# A nanobody at the helical surface of a DUF4939 protein

The target is a DUF4939 domain-containing protein from Denticeps clupeoides: HDLRLPLTLIATPESRMSTLAGLAPPPLYDGDSKSCRGFITQCRLLLRLQAAHLPDEETAVAYIITRLTGRALDWVTPLVERRDPICLSVPAFLDRLQTVFQGETGRRDQDPGPRLQTTPVS

The starting binder is a nanobody, numbered sequentially along its chain: EVQLLESGGGEVQPGGSLRLSCAASGFTVSDYTMHWYRQAPGKQREWVSTINRRGVKAYAESVKGRFTISRDNAKNTLYLQMSSLRAEDTAVYYCARQDKYIFEIDVWGQGTLVTVKP

Backbone model:
Amino acid sequence: HDLRLPLTLIATPESRMSTLAGLAPPPLYDGDSKSCRGFITQCRLLLRLQAAHLPDEETAVAYIITRLTGRALDWVTPLVERRDPICLSVPAFLDRLQTVFQGETGRRDQDPGPRLQTTPVS
Amino acid sequence: EVQLLESGGGEVQPGGSLRLSCAASGFTVSDYTMHWYRQAPGKQREWVSTINRRGVKAYAESVKGRFTISRDNAKNTLYLQMSSLRAEDTAVYYCARQDKYIFEIDVWGQGTLVTVKP
Repeated sequence: HDLRLPLTLIATPESRMSTLAGLAPPPLYDGDSKSCRGFITQCRLLLRLQAAHLPDEETAVAYIITRLTGRALDWVTPLVERRDPICLSVPAFLDRLQTVFQGETGRRDQDPGPRLQTTPVS
Repeated sequence: EVQLLESGGGEVQPGGSLRLSCAASGFTVSDYTMHWYRQAPGKQREWVSTINRRGVKAYAESVKGRFTISRDNAKNTLYLQMSSLRAEDTAVYYCARQDKYIFEIDVWGQGTLVTVKP
């Protein structure tokens, strides 16, 4: 660990969350199905690396939400407004995001190894 | 040793009810976010329900209003009360523990089969 600046000198919690591990935040995500898998992968990796700096899972989901723009932001806004409980679980939130924007077909690329395969269910 | 053991699965008619149990050992259930997942034959495992450390509950849209997640801290057991069961609820149901620190599932149960027969 090479810390040129003590973490206690960072003035805002948002700044600490974005930069504390020296990692760029996840890319912005606008709902494009082609980049959905990559966005979710980046979120999982960065949350794993930054988990010690996040006080709870609700904050981790909020962090992901701050990266959403365009159609993704439009989709999540009512969930946040009604305080939907899915916003309290990282695995559940990311699974829902993937279902909405990547679709079931994009998750079925298997046979070099098992992948997520989702069925149309109620 | 950390383990999750599901029970309570079986056959039921449409509209019926079942309660699944997940007995936890090696850790305290209320210290972790806990989940139920399910996997129907030939399909991917899908998320069903979550209860976080503060007791806040979340559900997949397909089960909302019909399933209730709960825990009994004295018995160190997680439950899934299922009612108004439908054929599409047929699956192996898994209980899962989320790692306290990295927001990923770190322990899976063996699963218990629920079959809803027409």

The site is largely helical. From the nanobody's CDR3 loop, Phe103 packs among target Leu54, Glu57, Ala60 and Val90, Gln98 hydrogen-bonds to Glu57, and Glu104 forms a salt bridge with Arg48. CDR2 and framework Trp47 cover a nonpolar patch of target Pro85, Ile86, Leu88 and Ala92.

All structures and binding changes here are computed predictions, not experimental observations. Each design alters the nanobody and is compared with the parent sequence, the best so far, which is replaced only when outranked.

## CDR1, CDR2 and the CDR3 aromatic site

Changing His35 to Thr and Lys57 to Met has a negative predicted effect. His35 only grazes target Ser89 and Pro91, as Lys57 does Pro85. The variant cannot be placed reliably, and such light contacts do not explain the loss.

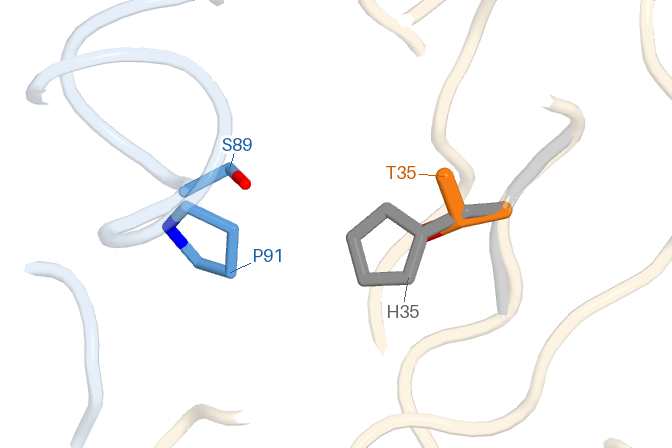
His35 to Thr, overlaid on the parent pose near target Ser89 and Pro91, with the old side chain gray, the new orange and target residues blue. Dashes in these pictures mark polar contacts in a single prediction; a bond that most other predictions lack is treated as absent in the text.

With Phe103 to Leu and Glu104 to Thr, the design ranks far lower. Its pose is uncertain, but leucine offers less surface than the ring against target Ala60 and Val90, and threonine has no charge to pair with target Arg48. Either loss could matter.

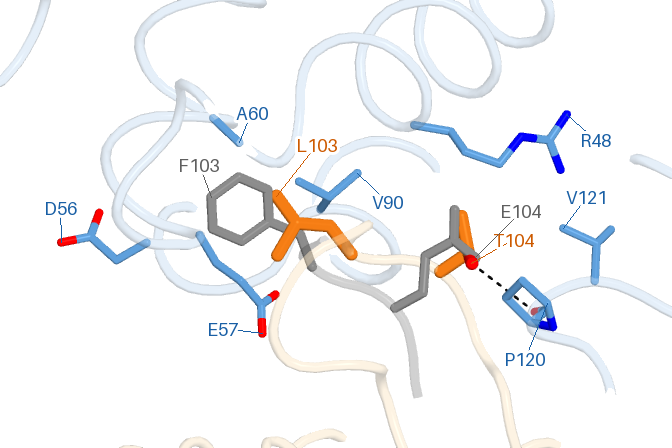
Phe103 to Leu and Glu104 to Thr, with target Arg48, Glu57, Ala60 and Val90.

Thr50 to Arg with Asn52 to Phe makes a much poorer predicted binder. The original residues just reach target Ser89 and Leu88, respectively. Bulkier replacements may crowd this surface, though no dependable structure shows it.

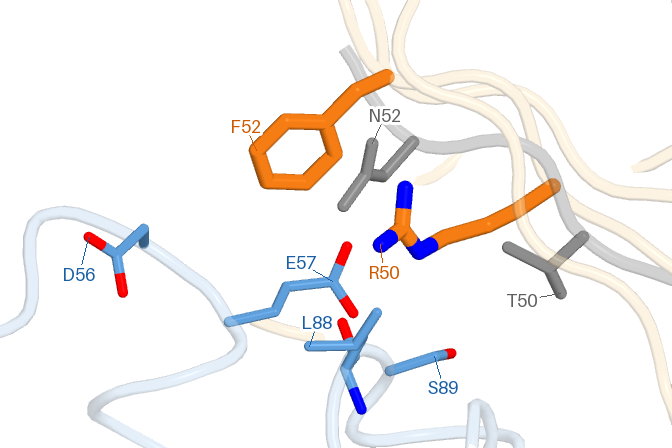
Thr50 to Arg and Asn52 to Phe, with target Glu57, Leu88 and Ser89.

Lys57 to Thr with Ala58 to Ile makes a much better predicted binder, and both enter the parent sequence. Position 57 still skims target Pro85, while isoleucine extends alanine's packing on Pro85 to Ile86, a plausible gain on a nonpolar patch. The pose also shifts: binder His35 packs against target Pro91, Gln44 meets target Arg107, and Glu61 forms a salt bridge with target Arg96. Neither substitution can be credited alone.

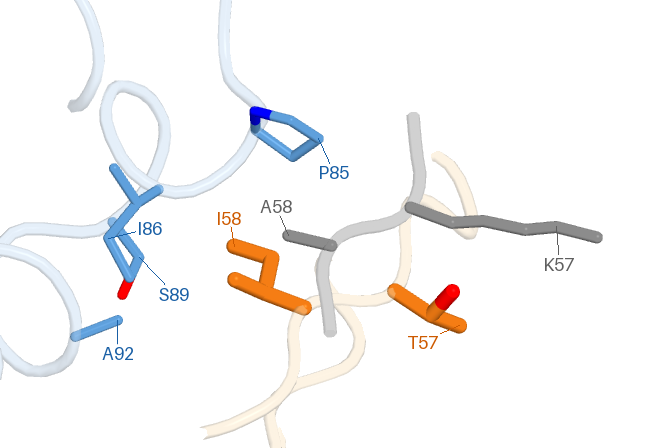
Ala58 to Ile and Lys57 to Thr, with target Pro85, Ile86 and Ala92.

The design with His35 to Met and Val56 to Ile is far inferior by the score. In a shifted pose, methionine retains the packing on target Pro91, but position 56 loosens against target Leu88. That loosening, or the loss of histidine's polar ring, may be responsible.

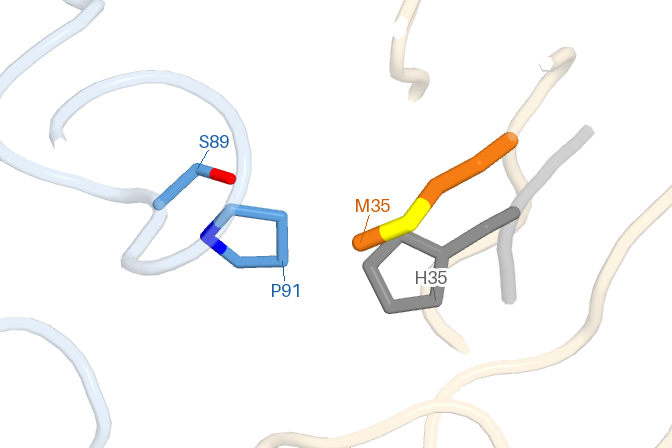
His35 to Met, with target Ser89 and Pro91.

Val29 to Phe with Phe103 to Tyr ranks higher and becomes the parent sequence. Position 29 has no persistent target contact in either form. Tyrosine keeps the ring against target Glu57, Ala60 and Val90, gives up packing on Leu47 and Leu54, and hydrogen-bonds to the Glu57 backbone. This bond may anchor the ring, although Phe29 could contribute indirectly.

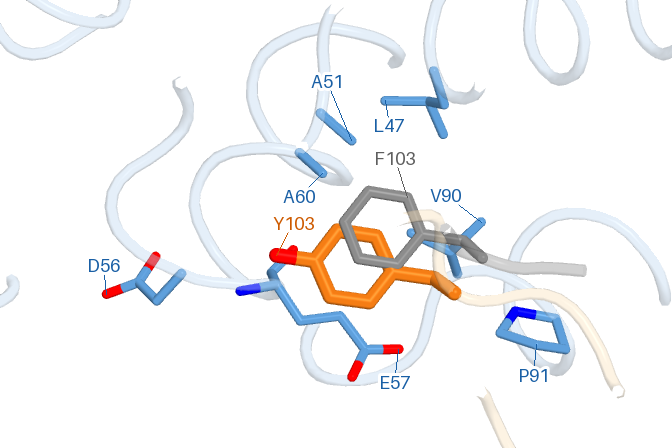
Phe103 to Tyr, with target Leu47, Glu57, Ala60 and Val90.

## Around target Glu57 and Pro91

After His35 to Gln and Tyr103 to Arg, the nanobody is much less likely to bind, by the model. No reliable pose emerges. The rings that lay against target Pro91 and Val90 both give way to flexible polar chains, which probably fit these surfaces poorly.

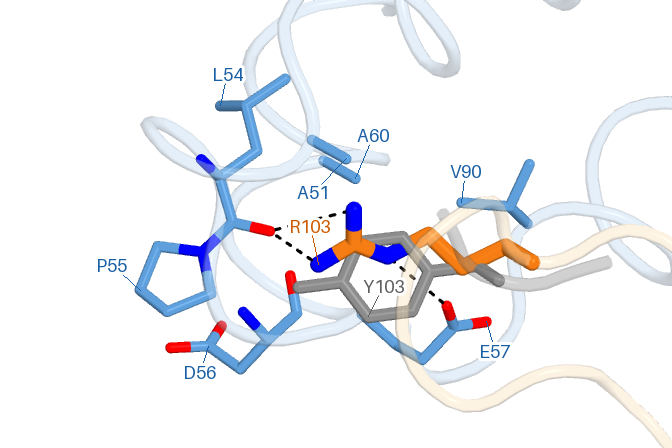
Tyr103 to Arg, with target Glu57, Ala60 and Val90.

The predicted effect of Tyr59 to Asp and Tyr103 to Lys is strongly negative. The complex is too uncertain to interpret. Tyr59's link to target Arg96 is a backbone hydrogen bond, which might survive substitution, whereas lysine cannot reproduce the aromatic packing of Tyr103.

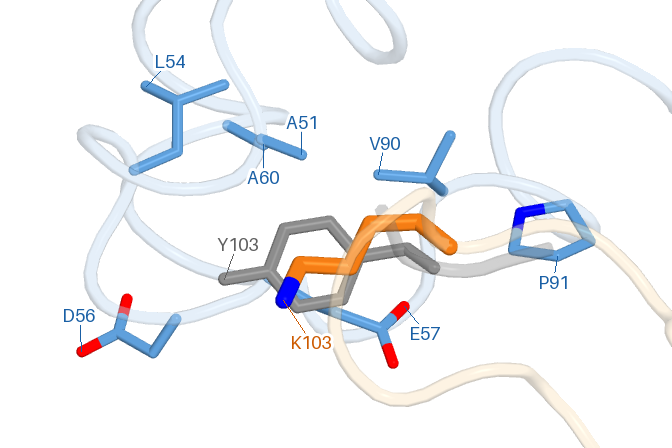
Tyr103 to Lys, with target Glu57, Val90 and Pro91.

Pairing Ile58 to Trp with Tyr103 to Lys ranks far lower, again without a trustworthy pose. Besides the missing tyrosine, tryptophan may be too large for isoleucine's place against target Pro85 and Ile86.

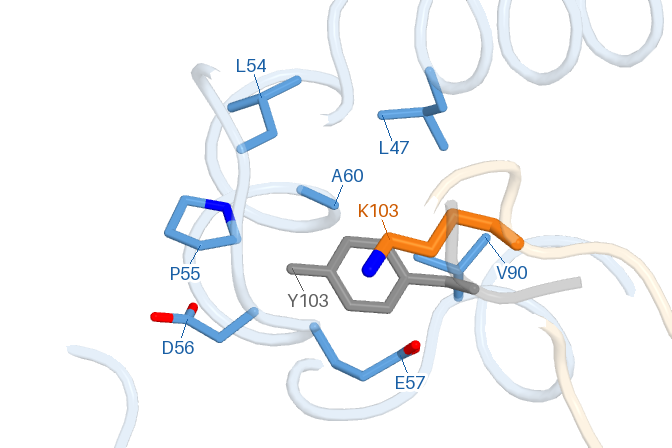
Tyr103 to Lys, with target Leu54, Glu57 and Ala60.

Gln98 to Ile and Ile102 to Arg give a much poorer predicted binder. Isoleucine cannot supply glutamine's side-chain hydrogen bond to target Glu57, and arginine brings positive charge where Ile102 rested on target Arg48. Both explanations are inferences, since the variant has no settled placement.

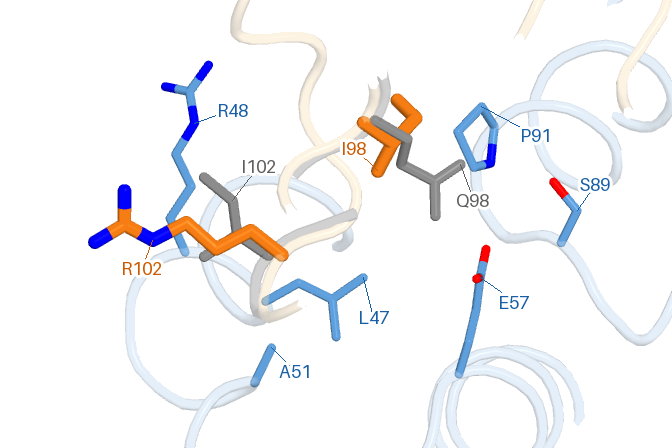
Gln98 to Ile and Ile102 to Arg, overlaid on the parent pose near target Arg48, Glu57 and Pro91.

With Thr50 to Ser and Tyr103 to Thr, the design is inferior by the score. Serine still brushes target Ser89. Thr103 keeps packing on target Glu57 and Val90 but loses Ala60 and the backbone hydrogen bond, suggesting that it only partly fills the site. As the pose shifts, binder His35 leaves target Pro91, and Ile58 trades target Pro85 for Leu88.

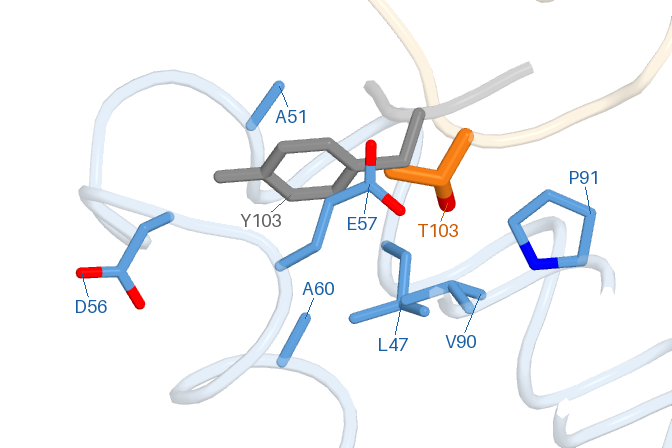
Tyr103 to Thr, with target Glu57, Ala60 and Val90.

Ile58 to Met with Tyr103 to Lys has a strongly negative predicted effect. In an altered pose, methionine contacts target Pro85, Leu88 and Ser89 but loses Ile86. Lysine lies along target Glu57 and Val90 and hydrogen-bonds to the Leu54 backbone, yet forms no salt bridge. A nearby acid apparently does not make this a good site for positive charge.

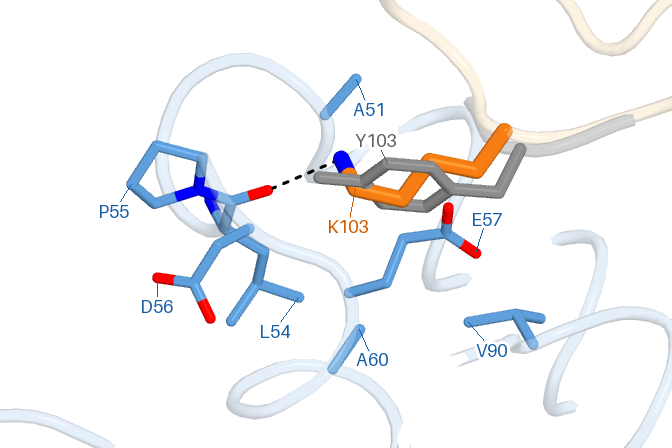
Tyr103 to Lys, with target Leu54, Glu57 and Val90.

## The rim and the CDR3 flanks

Thr33 to Ala with Asp99 to Glu yields a better predicted binder, and both are carried into the parent sequence. Alanine gives up threonine's faint contact with target Glu57, and neither acid at 99 engages the target steadily. The pose shifts, but direct contacts do not account for the gain.

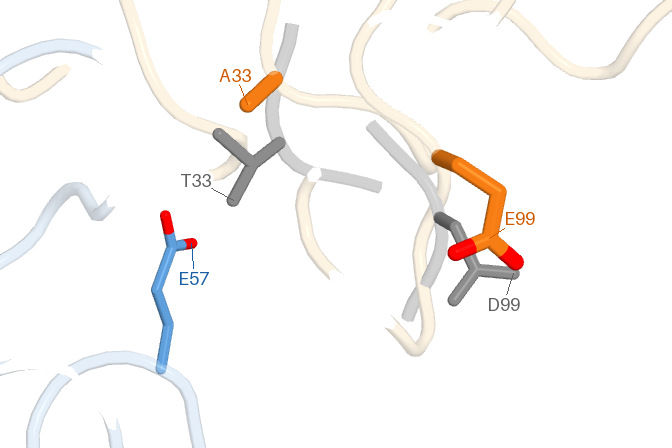
Thr33 to Ala and Asp99 to Glu, with target Glu57.

Changing Gln98 to Met and Tyr101 to Trp makes binding much less likely, by the model, and leaves the pose unresolved. Methionine might retain packing on target Pro91 but cannot donate glutamine's hydrogen bond to Glu57. Tyr101 only grazes target Ala51, though added bulk there could also interfere.

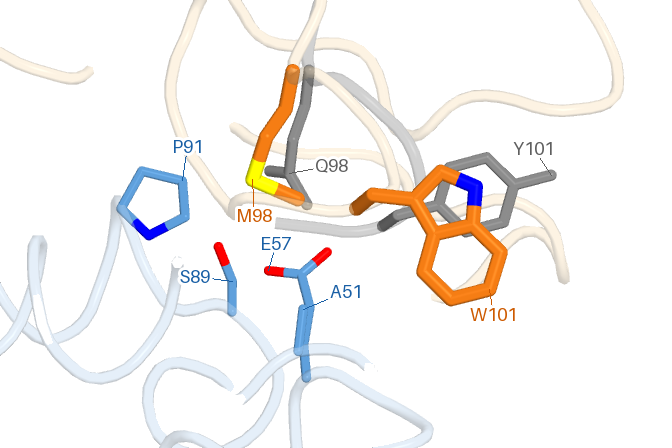
Gln98 to Met and Tyr101 to Trp, with target Ala51, Glu57 and Pro91.

The design with Thr50 to Arg and Glu104 to Phe ranks far lower. Where threonine made only light contact, arginine gains a salt bridge to target Glu57 and a hydrogen bond to the Leu88 backbone. However, Phe104 packs on target Arg44, the Arg48 salt bridge is gone, and the displaced binder loses the packing of His35, Trp47 and Ile58 on target Pro91, Asp95 and Pro85, respectively. The new bonds seem not to repay these losses.

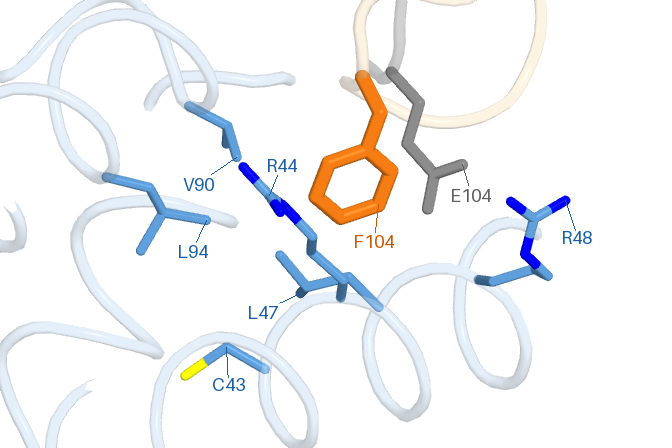
Glu104 to Phe, with target Arg44, Leu47 and Arg48.

Tyr103 to Asp with Glu104 to Asp is far inferior by the score. No credible pose is found. Asp103 would replace a ring with a negative charge beside target Glu57, while the shorter acid at 104 may struggle to reach target Arg48.

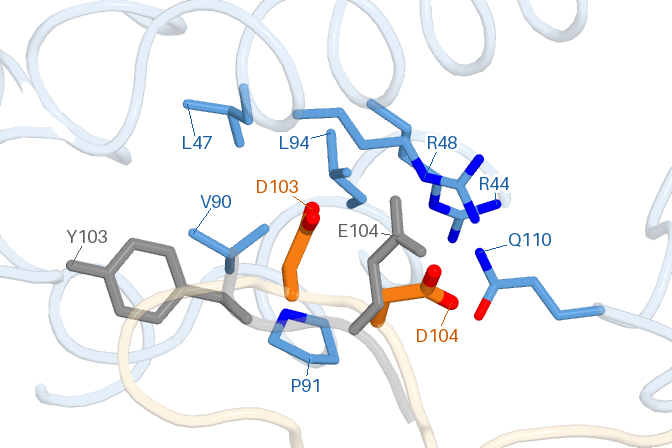
Tyr103 to Asp and Glu104 to Asp, overlaid on the parent pose near target Arg44, Arg48 and Val90.

## The patch around target Pro85 and Leu88

For Phe29 to Ile with Val56 to Arg, the predicted effect is strongly negative. Position 29 still lacks stable target contact, and arginine, like valine in the current parent sequence, only skims target Leu88. The cost may lie in the changed pose, which again separates binder His35, Trp47 and Ile58 from target Pro91, Asp95 and Pro85.

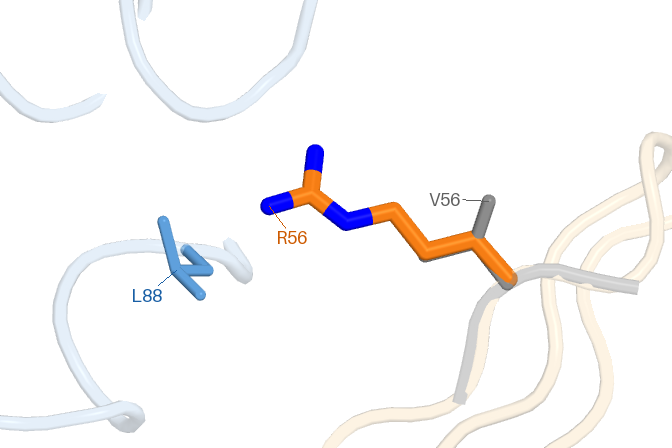
Val56 to Arg near target Leu88, with the parent overlaid on the new pose.

Ile58 to Leu with Ile102 to Leu produces a much poorer predicted binder that cannot be positioned reliably. In the parent sequence, Ile58 fits against target Pro85, Ile86 and Ala92, and Ile102 against target Arg48. Leucine has the same size but branches differently, so shape probably matters at one or both positions.

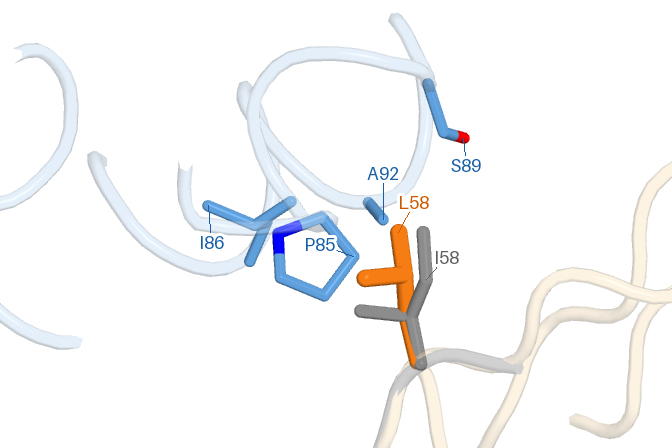
Ile58 to Leu, overlaid on the parent pose near target Pro85, Ile86 and Ala92.

## The interface as a whole

The best design carries Val29 to Phe, Thr33 to Ala, Lys57 to Thr, Ala58 to Ile, Asp99 to Glu and Phe103 to Tyr. It ranks far higher than the start and has a confidently predicted interface: EVQLLESGGGEVQPGGSLRLSCAASGFTFSDYAMHWYRQAPGKQREWVSTINRRGVTIYAESVKGRFTISRDNAKNTLYLQMSSLRAEDTAVYYCARQEKYIYEIDVWGQGTLVTVKP

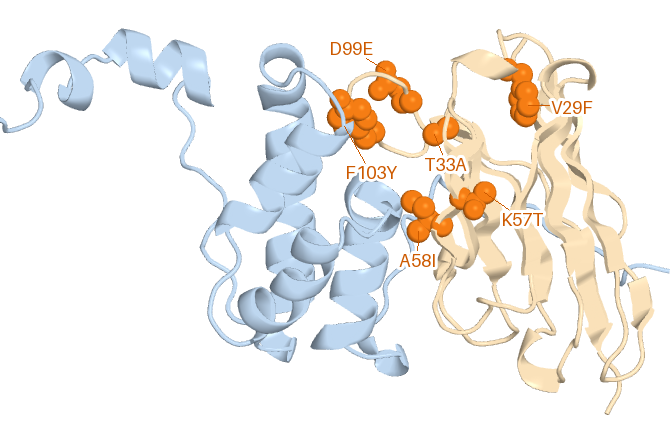
The final complex, with the target pale blue, the binder pale orange and side chains that differ from the start as orange spheres.

In CDR3, the predictions favor an aromatic residue at 103, preferably tyrosine, which packs on target Ala60 and Val90 and bonds to the Glu57 backbone. Around it they favor glutamine at 98 as a hydrogen-bond donor to target Glu57, with isoleucine at 102 and glutamate at 104 to meet the nonpolar stem and charged tip of target Arg48. Elsewhere, binder Ile58 and Trp47 cover the patch of target Pro85, Ile86 and Ala92, His35 rests on target Pro91, and Tyr59 and Glu61 hold target Arg96.

Because the substitutions come in pairs, these preferences remain inferences. The predictions weigh against charged or smaller residues at 103, loss of glutamate at 104, arginine at 50, and replacement of Ile58 even by other hydrophobic residues. They favor side chains that preserve the fit of both CDR3 and CDR2 over those that add a contact while disturbing that fit.